Scientist: The target is a DUF3795 domain-containing protein from Archaea, with this sequence: MHRVPEHIKGQMGPCGIICADCDLGNGTVAETARRLKGYLTLYGVEEWARLLPGGDEIDFKALNEALSWLAEYMGCQGCERGGGPPDCPIRLCAREHGYELCSQCPELEDCTKFNWLGEYGDQLRRRLIKARGKSKEELLRELQGKR

The starting minibinder is: SHREHVRLFIDFFFERYKDLDLLEKKDKLVHHMLHAQGVLSRAALKNPEKHARVRDEFTAMRHRLSSVKTDEDLKRFIELYLDMVADLAALVKQ

Predicted starting complex, target first:
């Protein structure tokens, strides 16, 4: 059994969901909070807010603390690292069998463990069937290259 | 209010993903659902009945998503979805 490199393991779950397609997983939410906090400082917004409607009612200390919290904690580490639902049947099955991708499973074409994801689950399963023989790294490169 | 939250969610969702087709927008919503389910399931972890309720409601909602055929259908779906999330959030806090 070949170990998946750590930087790849966090970018795609065994079900083929790409973390880069999720704004929590790709860091967009955290980066947006960090950038907004920076702009509040850059433009000195707190100082002249009292000259604008409602600005004197804003608690900028609390706002900055909230933005710092979001910048530090608002992210998803990927389903291999504790993200997503704790009882995901796909992740649990792949972990039990040592698969890094469900494309490695001989039973994938008849697999019902994707059903809880509805139509999206069928989409993922079909994509993994087409990806048989590809590593997680190869599949990520192909899917991210299309973007 | 909850109704204002729903309106703001829909406005932001459609602006953020304005360049995506309907299927791609549905995929983004499924990612939101997986995150929300993860949060609520962990909050209900010590209560098997509440945990099962959270799991089953999100599964049913994802299956219902397949009947969405237009952006207008998706807006109505999002309203139902966010109502469900609010109800489940209240349930797990009890």
């Amino acid at each position: 059994m070949h170990r998946v490199p750590e930087h790849i393991k966090g970018q795609m779950g065994p079900c083929g969901i790409i973390c880069a397609d999720c704004d929590l997983g790709n860091g967009t939410v955290a980066e947006t909070a960090r950038r907004l906090k920076g702009y509040l400082t850059l433009y000195g917004v707190e100082e002249w807010a009292r000259l604008l409607p409602g600005g004197d009612e804003i608690d900028f200390k609390a706002l900055n603390e909230a933005l710092s919290w979001l910048a530090e904690y608002m992210g998803c580490q990927g389903c291999e690292r504790g993200g997503g639902p704790p009882d995901c049947p796909i992740r649990l099955c792949a972990r039990e069998h040592g698969y890094e991708l469900c494309s490695q499973c001989p039973e994938l074409e008849d697999c019902t463990k994707f059903n809880w994801l509805g139509e999206y689950g069928d989409q993922l399963r079909r994509r993994l069937i087409k990806a048989r023989g590809k590593s997680k790294e190869e599949l990520l490169r192909e899917l991210q290259g299309k973007r | 209010s909850h109704r204002e939250h729903v309106r703001l969610f829909i406005d932001f969702f459609f602006e953020r993903y304005k360049d995506l087709d309907l299927l791609e927008k549905k995929d983004k919503l499924v990612h939101h659902m997986l995150h929300a389910q993860g949060v609520l399931s962990r909050a209900a972890l010590k209560n098997p009945e509440k945990h099962a309720r959270v799991r089953d409601e999100f599964t049913a909602m994802r299956h219902r998503l397949s009947s969405v055929k237009t952006d207008e259908d998706l807006k109505r779906f999002i309203e139902l979805y966010l109502d469900m999330v609010a109800d489940l959030a209240a349930l797990v806090k009890q």

Colleague: Every structure and effect on binding here comes from a prediction model, not a laboratory measurement.

Scientist: The first candidate changes binder Gln37 to Leu. The glutamine, in helix 2, rests against target Pro85. Is this a predicted improvement over the template, meaning the best design so far?

Colleague: No, it's a large step backward, and the model can't place the binder reliably. Leucine might seem a natural partner for proline, but glutamine's polar tip or unbranched shape may matter here.

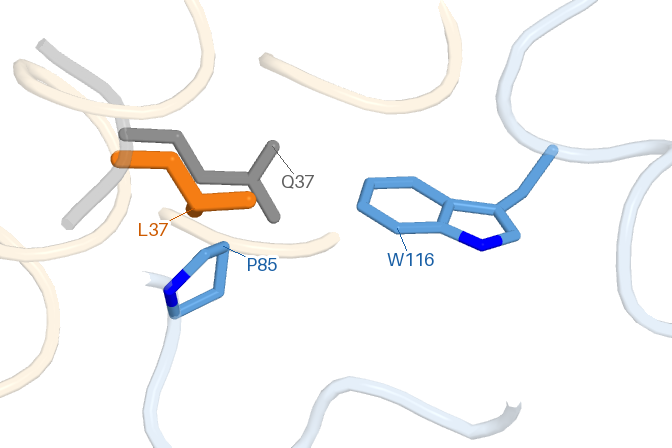
Gln37 to Leu near target Pro85 and Trp116, with the old side chain gray, the new one orange and target residues blue. Throughout, dashed lines are the polar contacts of just the one model drawn; the description keeps to bonds found in a majority of the models.

Scientist: Next come Lys26 to Ile, His31 to Asn and Leu34 to Val, all in helix 2. Lys26 forms a salt bridge with target Glu119. His31 touches target Asp21 and Cys22 and hydrogen-bonds to Tyr120, while Leu34 meets target Pro85, Trp116 and Leu117. Do these bring about stronger predicted binding?

Colleague: No, it weakens greatly, and no dependable pose emerges. Losing a charge pair and shrinking two contact residues could each hurt, but their effects can't be separated.

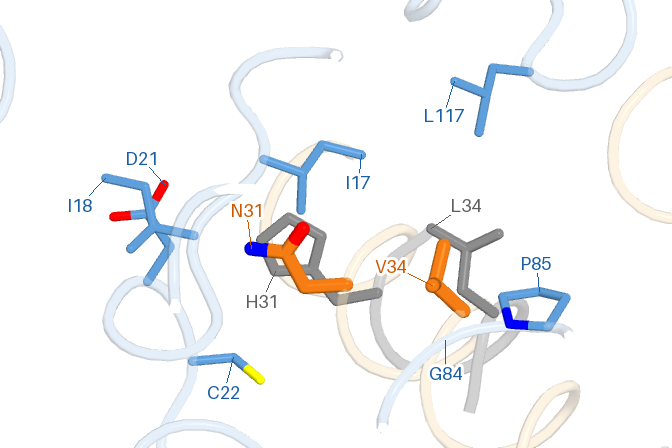
His31 to Asn and Leu34 to Val, with target residues including Asp21, Cys22, Pro85 and Leu117.

Scientist: Would you keep or drop Leu34 to Lys with Arg62 to Ala? Both original residues touch target Trp116 and Leu117, and Arg62, in helix 3, also hydrogen-bonds to the Trp116 backbone.

Colleague: Drop it; predicted binding suffers badly, and the placement is again uncertain. Lysine brings charge to a greasy patch while alanine probably uncovers it, and either could be responsible.

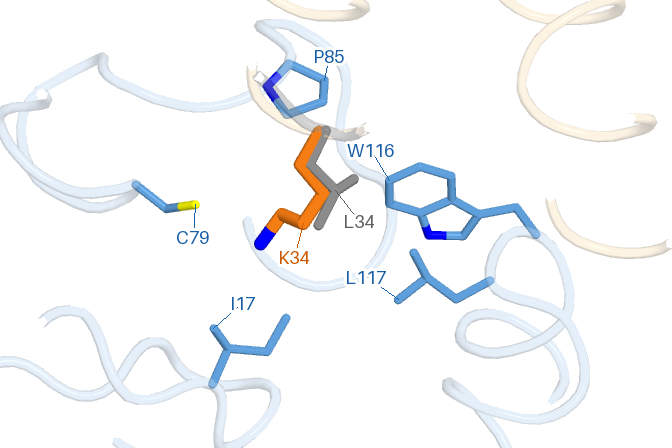
Leu34 to Lys, with target residues including Pro85, Trp116 and Leu117.

Scientist: Take Lys26 to Met with Ser66 to Thr. Lys26 pairs with target Glu119, which Ser66 touches from helix 3. Should this count as a predicted gain of binding?

Colleague: No, it loses binding in the model, with no trustworthy pose to inspect. Methionine can't form the salt bridge, and threonine's extra methyl might crowd the site. The starting design remains the template.

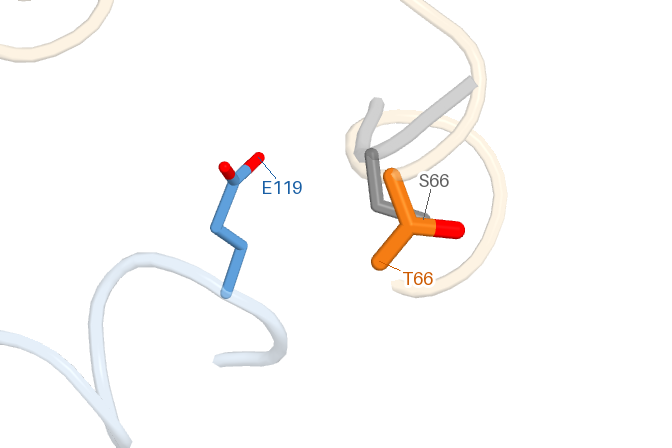
Ser66 to Thr beside target Glu119, with the candidate overlaid on the template's pose.

Scientist: What about Arg62 to Tyr with Arg76 to Glu? Arg62 lies over target Trp116 and Leu117, while Arg76, in helix 4, has no consistent target contact. Would you expect them to raise or lower binding?

Colleague: Raise it, most likely, so both enter the template. Tyr62 covers the same residues without the backbone hydrogen bond, and Glu76 stays off the interface. Binder Ser66 gains a hydrogen bond to the target's Glu119 backbone, although His31 leaves target Tyr120 and Leu34 leaves target Leu117. An aromatic ring plausibly suits this hydrophobic patch, but the two changes share the credit.

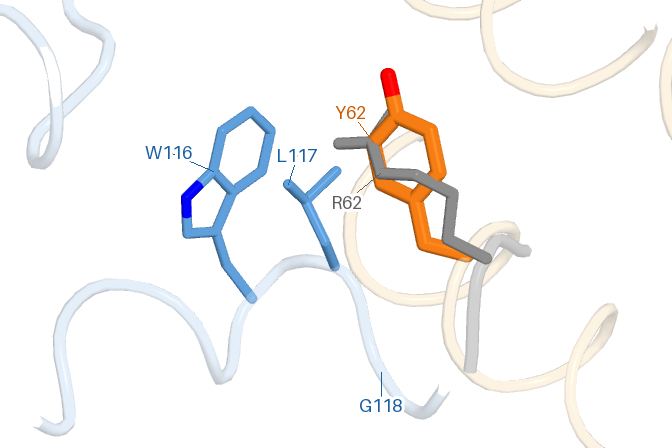
Arg62 to Tyr beside target Trp116, Leu117 and Gly118.

Scientist: Binder Pro48, in helix 3, makes no lasting contact with the target. Is Pro48 to Glu a predicted improvement?

Colleague: No, it's on par, so proline stays. The glutamate finds no partner either. The bridge from binder Lys26 to target Glu119 disappears, which suggests it is dispensable here.

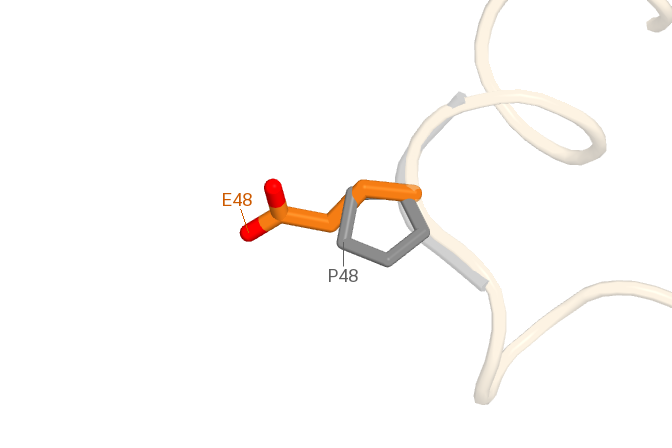
Pro48 to Glu, with no target residue close enough to draw.

Scientist: Binder Ser66 now hydrogen-bonds to the backbone of target Glu119. Does Ser66 to Asp strengthen modelled binding?

Colleague: Yes, stronger binding is predicted, and Asp66 joins the template. It keeps that bond and nestles against target Gly118 and Glu119. Binder Asp27 gains a hydrogen bond to target Tyr120, while Lys26 loses its bridge and His31 leaves target Asp21. Like charges do approach, Asp66 near Glu119 and Asp27 near Asp21. But Glu119 begins a target helix, where exposed backbone NH groups often welcome a short carboxylate, and that may outweigh the repulsion.

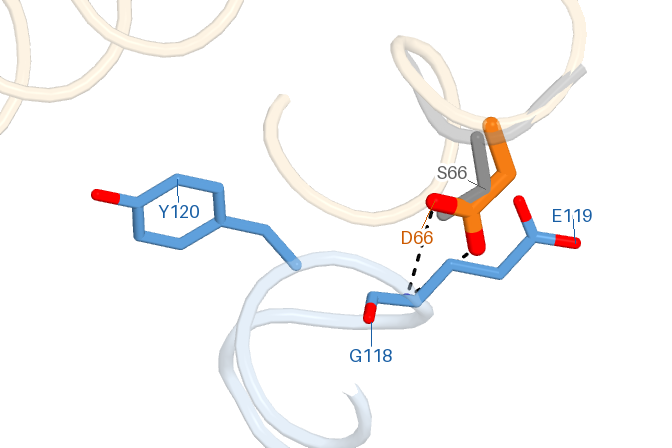
Ser66 to Asp beside target Gly118, Glu119 and Tyr120.

Scientist: Binder Lys28, in helix 2, hydrogen-bonds to the backbone of target Asp21. Keep or drop Lys28 to His?

Colleague: Either way; predicted binding doesn't really shift, and the template retains lysine. Histidine simply leans against Asp21, so the hydrogen bond seems to add little.

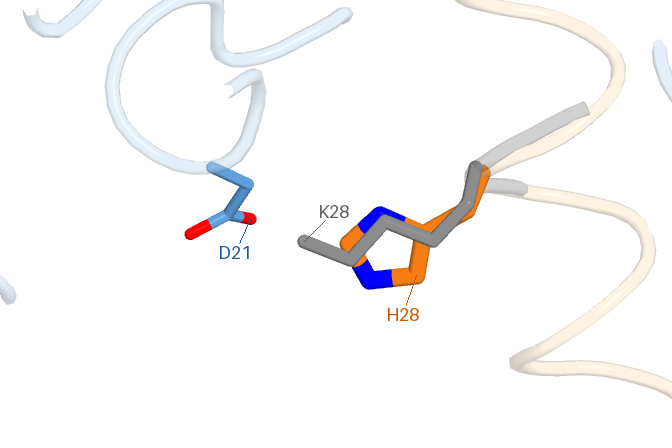
Lys28 to His beside target Asp21.

Scientist: Now combine Lys28 to His with Lys25 to Leu and Ala36 to Ile. Of these helix 2 residues, only Lys28 steadily contacts the target, at Asp21. Is this a gain-of-binding candidate in the model?

Colleague: Yes, it gains predicted binding, and all three are carried forward. His28 only grazes Asp21, and neither Leu25 nor Ile36 holds a target contact, so contacts don't explain it. Since His28 alone was neutral, the other two may help by steadying the binder's fold.

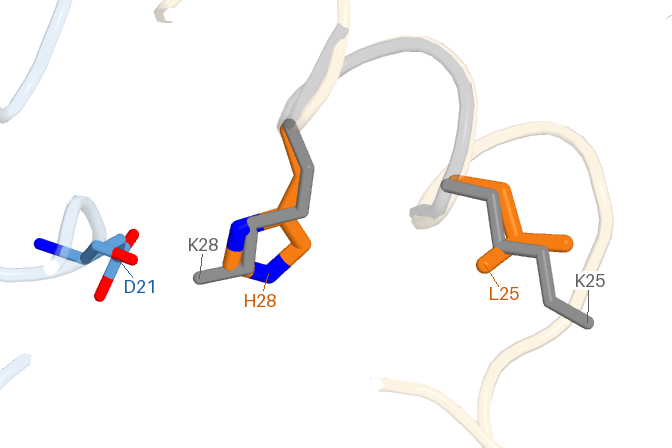
Lys28 to His and Lys25 to Leu, with target Asp21.

Scientist: Binder Leu23, in helix 2, just brushes target Gln123. Should Leu23 to Lys raise or lower predicted binding?

Colleague: Lower it, most likely, so leucine stays. Lysine does hydrogen-bond to Gln123, but binder His31 replaces Asp27 as the hydrogen-bond partner of target Tyr120. A bond at the rim may be too little to repay that rearrangement.

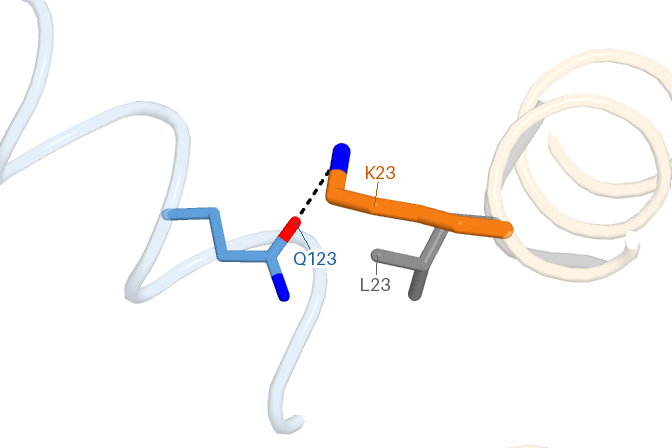
Leu23 to Lys beside target Gln123.

Scientist: Suppose we reverse two changes, with Leu25 to Lys and Asp66 to Ser. Leu25 is off the interface, and Asp66 sits against target Gly118 and Glu119. Does the model see an improvement?

Colleague: No, it's a step backward. Serine keeps the backbone bond and binder Lys26 regains its bridge to Glu119, but the snug fit at Gly118 goes, as does Asp27's bond to target Tyr120. That agrees with the earlier preference for aspartate, though Lys25 may contribute.

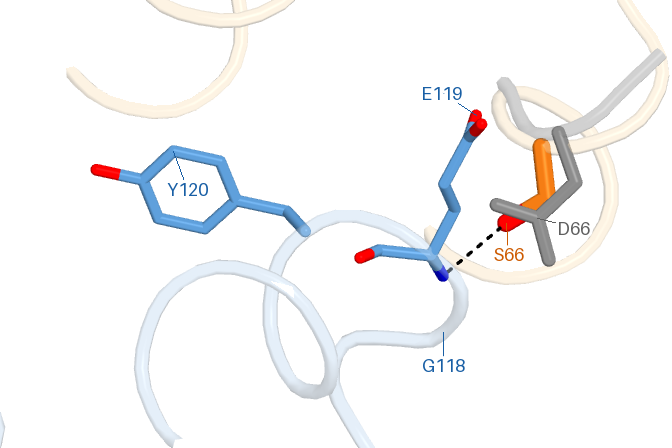
Asp66 to Ser beside target Gly118, Glu119 and Tyr120.

Scientist: Binder Val30, in helix 2, presses against target Tyr120. Does Val30 to Thr give stronger predicted binding?

Colleague: No, it weakens. Threonine still touches the tyrosine, whose hydrogen bond again passes from binder Asp27 to His31. Threonine is shaped much like valine, so the likely cost is a hydroxyl where the ring prefers a methyl.

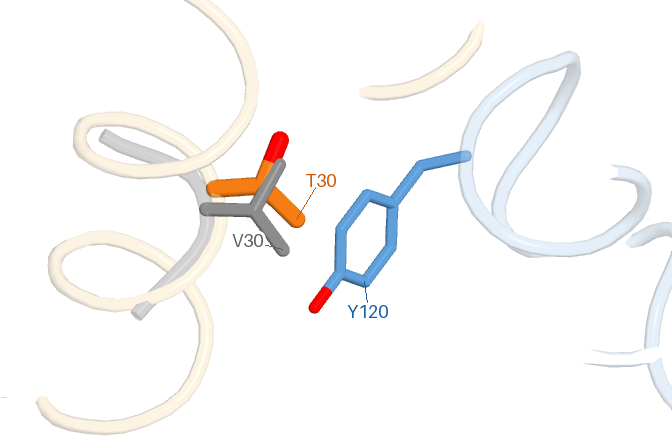
Val30 to Thr beside target Tyr120.

Scientist: Consider Val30 to Ile, His35 to Met and Asp66 to Thr. The original residues contact target Tyr120, Leu24 and the Gly118–Glu119 turn, respectively. Keep or drop?

Colleague: Drop it; modelled binding suffers severely. Ile30 and Met35 keep the same partners, and binder His31 even gains a hydrogen bond to the target's Ile18 backbone. Thr66 still bonds to Glu119 but loses Gly118. The missing carboxylate is one suspect, though no change is isolated.

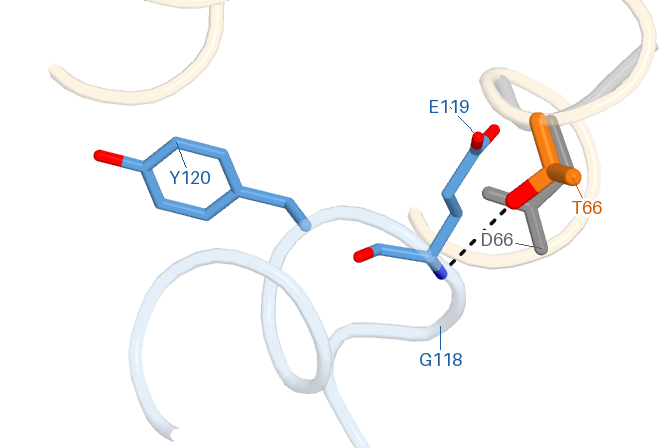
Asp66 to Thr beside target Gly118, Glu119 and Tyr120.

Scientist: Binder Tyr62 covers target Trp116 and Leu117. Should Tyr62 to Lys be considered a predicted gain?

Colleague: No, it loses binding in the model. Lysine reaches both residues, and other contacts reshuffle: binder Tyr17 bonds to target Asp23, Leu34 regains Leu117, His63 leaves target Gly118, and His31 again displaces Asp27 at Tyr120. A broad ring probably covers this patch better than a flexible, charged chain.

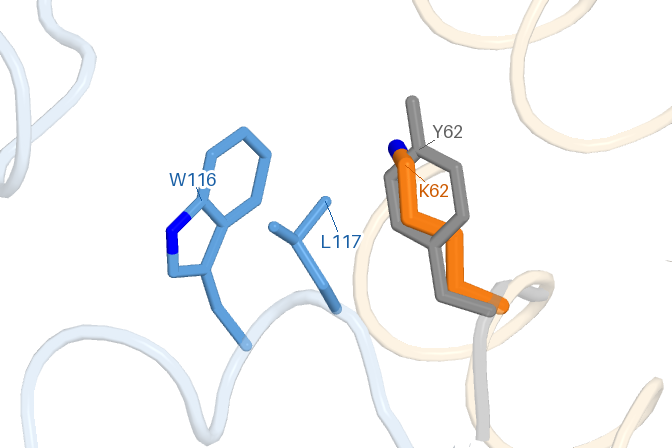
Tyr62 to Lys beside target Trp116 and Leu117.

Scientist: Then there's His35 to Ile, Gln37 to Phe and Asp66 to Asn. The originals meet target Leu24, Pro85 and the Gly118–Glu119 turn, respectively. Would you expect binding to rise or fall?

Colleague: Fall, most likely, and steeply. Ile35 stays against Leu24, Phe37 extends to target Trp116, and binder Tyr17 bonds to target Asp23. Asn66 keeps the backbone bond but loses Gly118. Added contact evidently guarantees nothing. The result echoes the earlier hydrophobic change at position 37, but any of the three could be at fault.

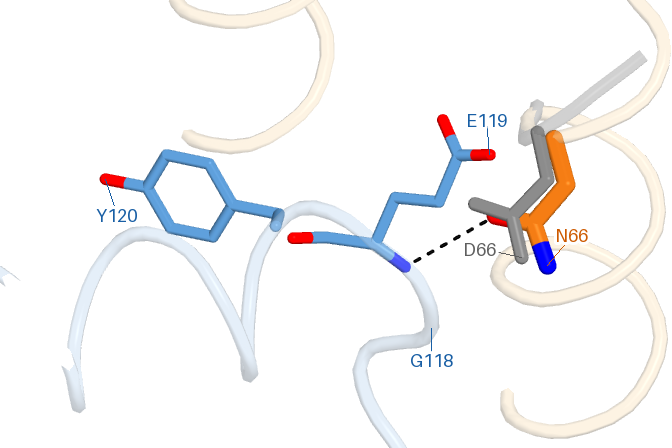
Asp66 to Asn beside target Gly118, Glu119 and Tyr120.

Scientist: Binder Leu34 sits against target Pro85 and Trp116. Is Leu34 to Glu a predicted improvement?

Colleague: No, it's a major step backward. Glutamate only skims target Ile17, Gly84, Pro85, Leu117 and Tyr120. This largely nonpolar hollow presumably offers a charge little in return for the water it must shed.

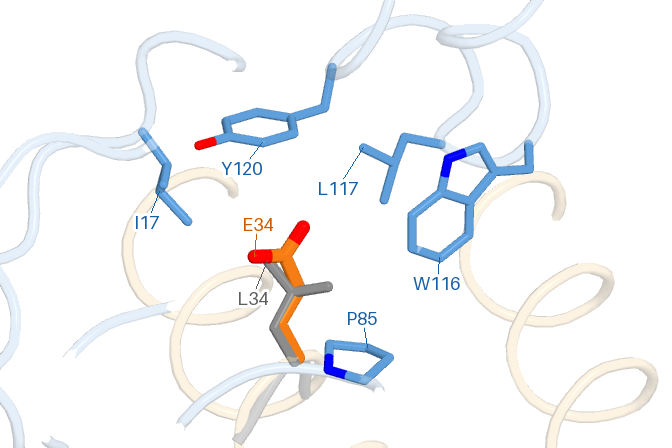
Leu34 to Glu among target Ile17, Pro85, Trp116, Leu117 and Tyr120.

Scientist: Binder Asp66 bonds to the backbone of target Glu119, close to its negative side chain. Does Asp66 to Arg bring about stronger predicted binding?

Colleague: No, it weakens. Despite the complementary charge, arginine makes only glancing contact with target Gly118, Glu119 and Asp122, and the backbone bond is gone. Fit to the backbone seems to matter more here than pairing charges.

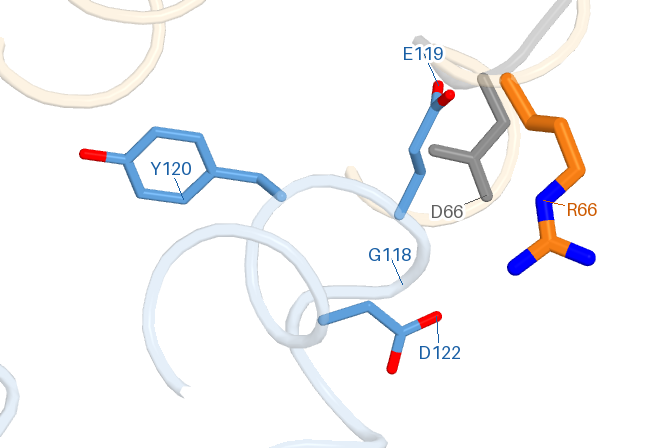
Asp66 to Arg near target Gly118, Glu119, Tyr120 and Asp122.

Scientist: Which design comes out best overall?

Colleague: The template carrying Leu25, His28, Ile36, Tyr62, Asp66 and Glu76. It is predicted to bind far better than the start, with a confidently modelled interface. Its sequence is: SHREHVRLFIDFFFERYKDLDLLELKDHLVHHMLHIQGVLSRAALKNPEKHARVRDEFTAMYHRLDSVKTDEDLKEFIELYLDMVADLAALVKQ

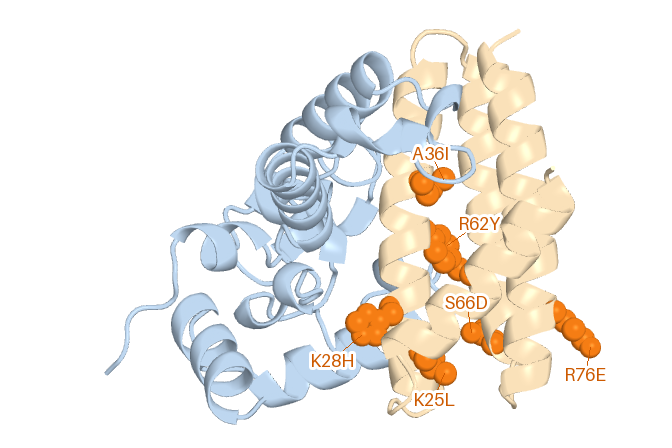
The final complex, with the target pale blue, the binder pale orange and side chains that differ from the start as orange spheres.

Scientist: So what does this target want from a binder?

Colleague: The predictions favor nonpolar cover from helices 2 and 3: binder Leu34 against target Pro85 and Trp116, aromatic Tyr62 over Trp116 and Leu117, and Val30 against Tyr120. Beside these, they favor a short carboxylate at binder position 66 for the Gly118–Glu119 backbone, and Gln37 left against Pro85. Binder Asp27's hydrogen bond to Tyr120 looks worth preserving, since its loss repeatedly accompanies weaker predicted binding. Binder Arg16's salt bridge to target Asp23 and Arg42's bonds to the target's Gly82 and Gly84 backbone persist, but no candidate changes those residues.

The predictions disfavor charge at binder position 34, a hydroxyl at 30, leucine at 37, lysine at 23 or 62, and arginine at 66 as a partner for the nearby acids.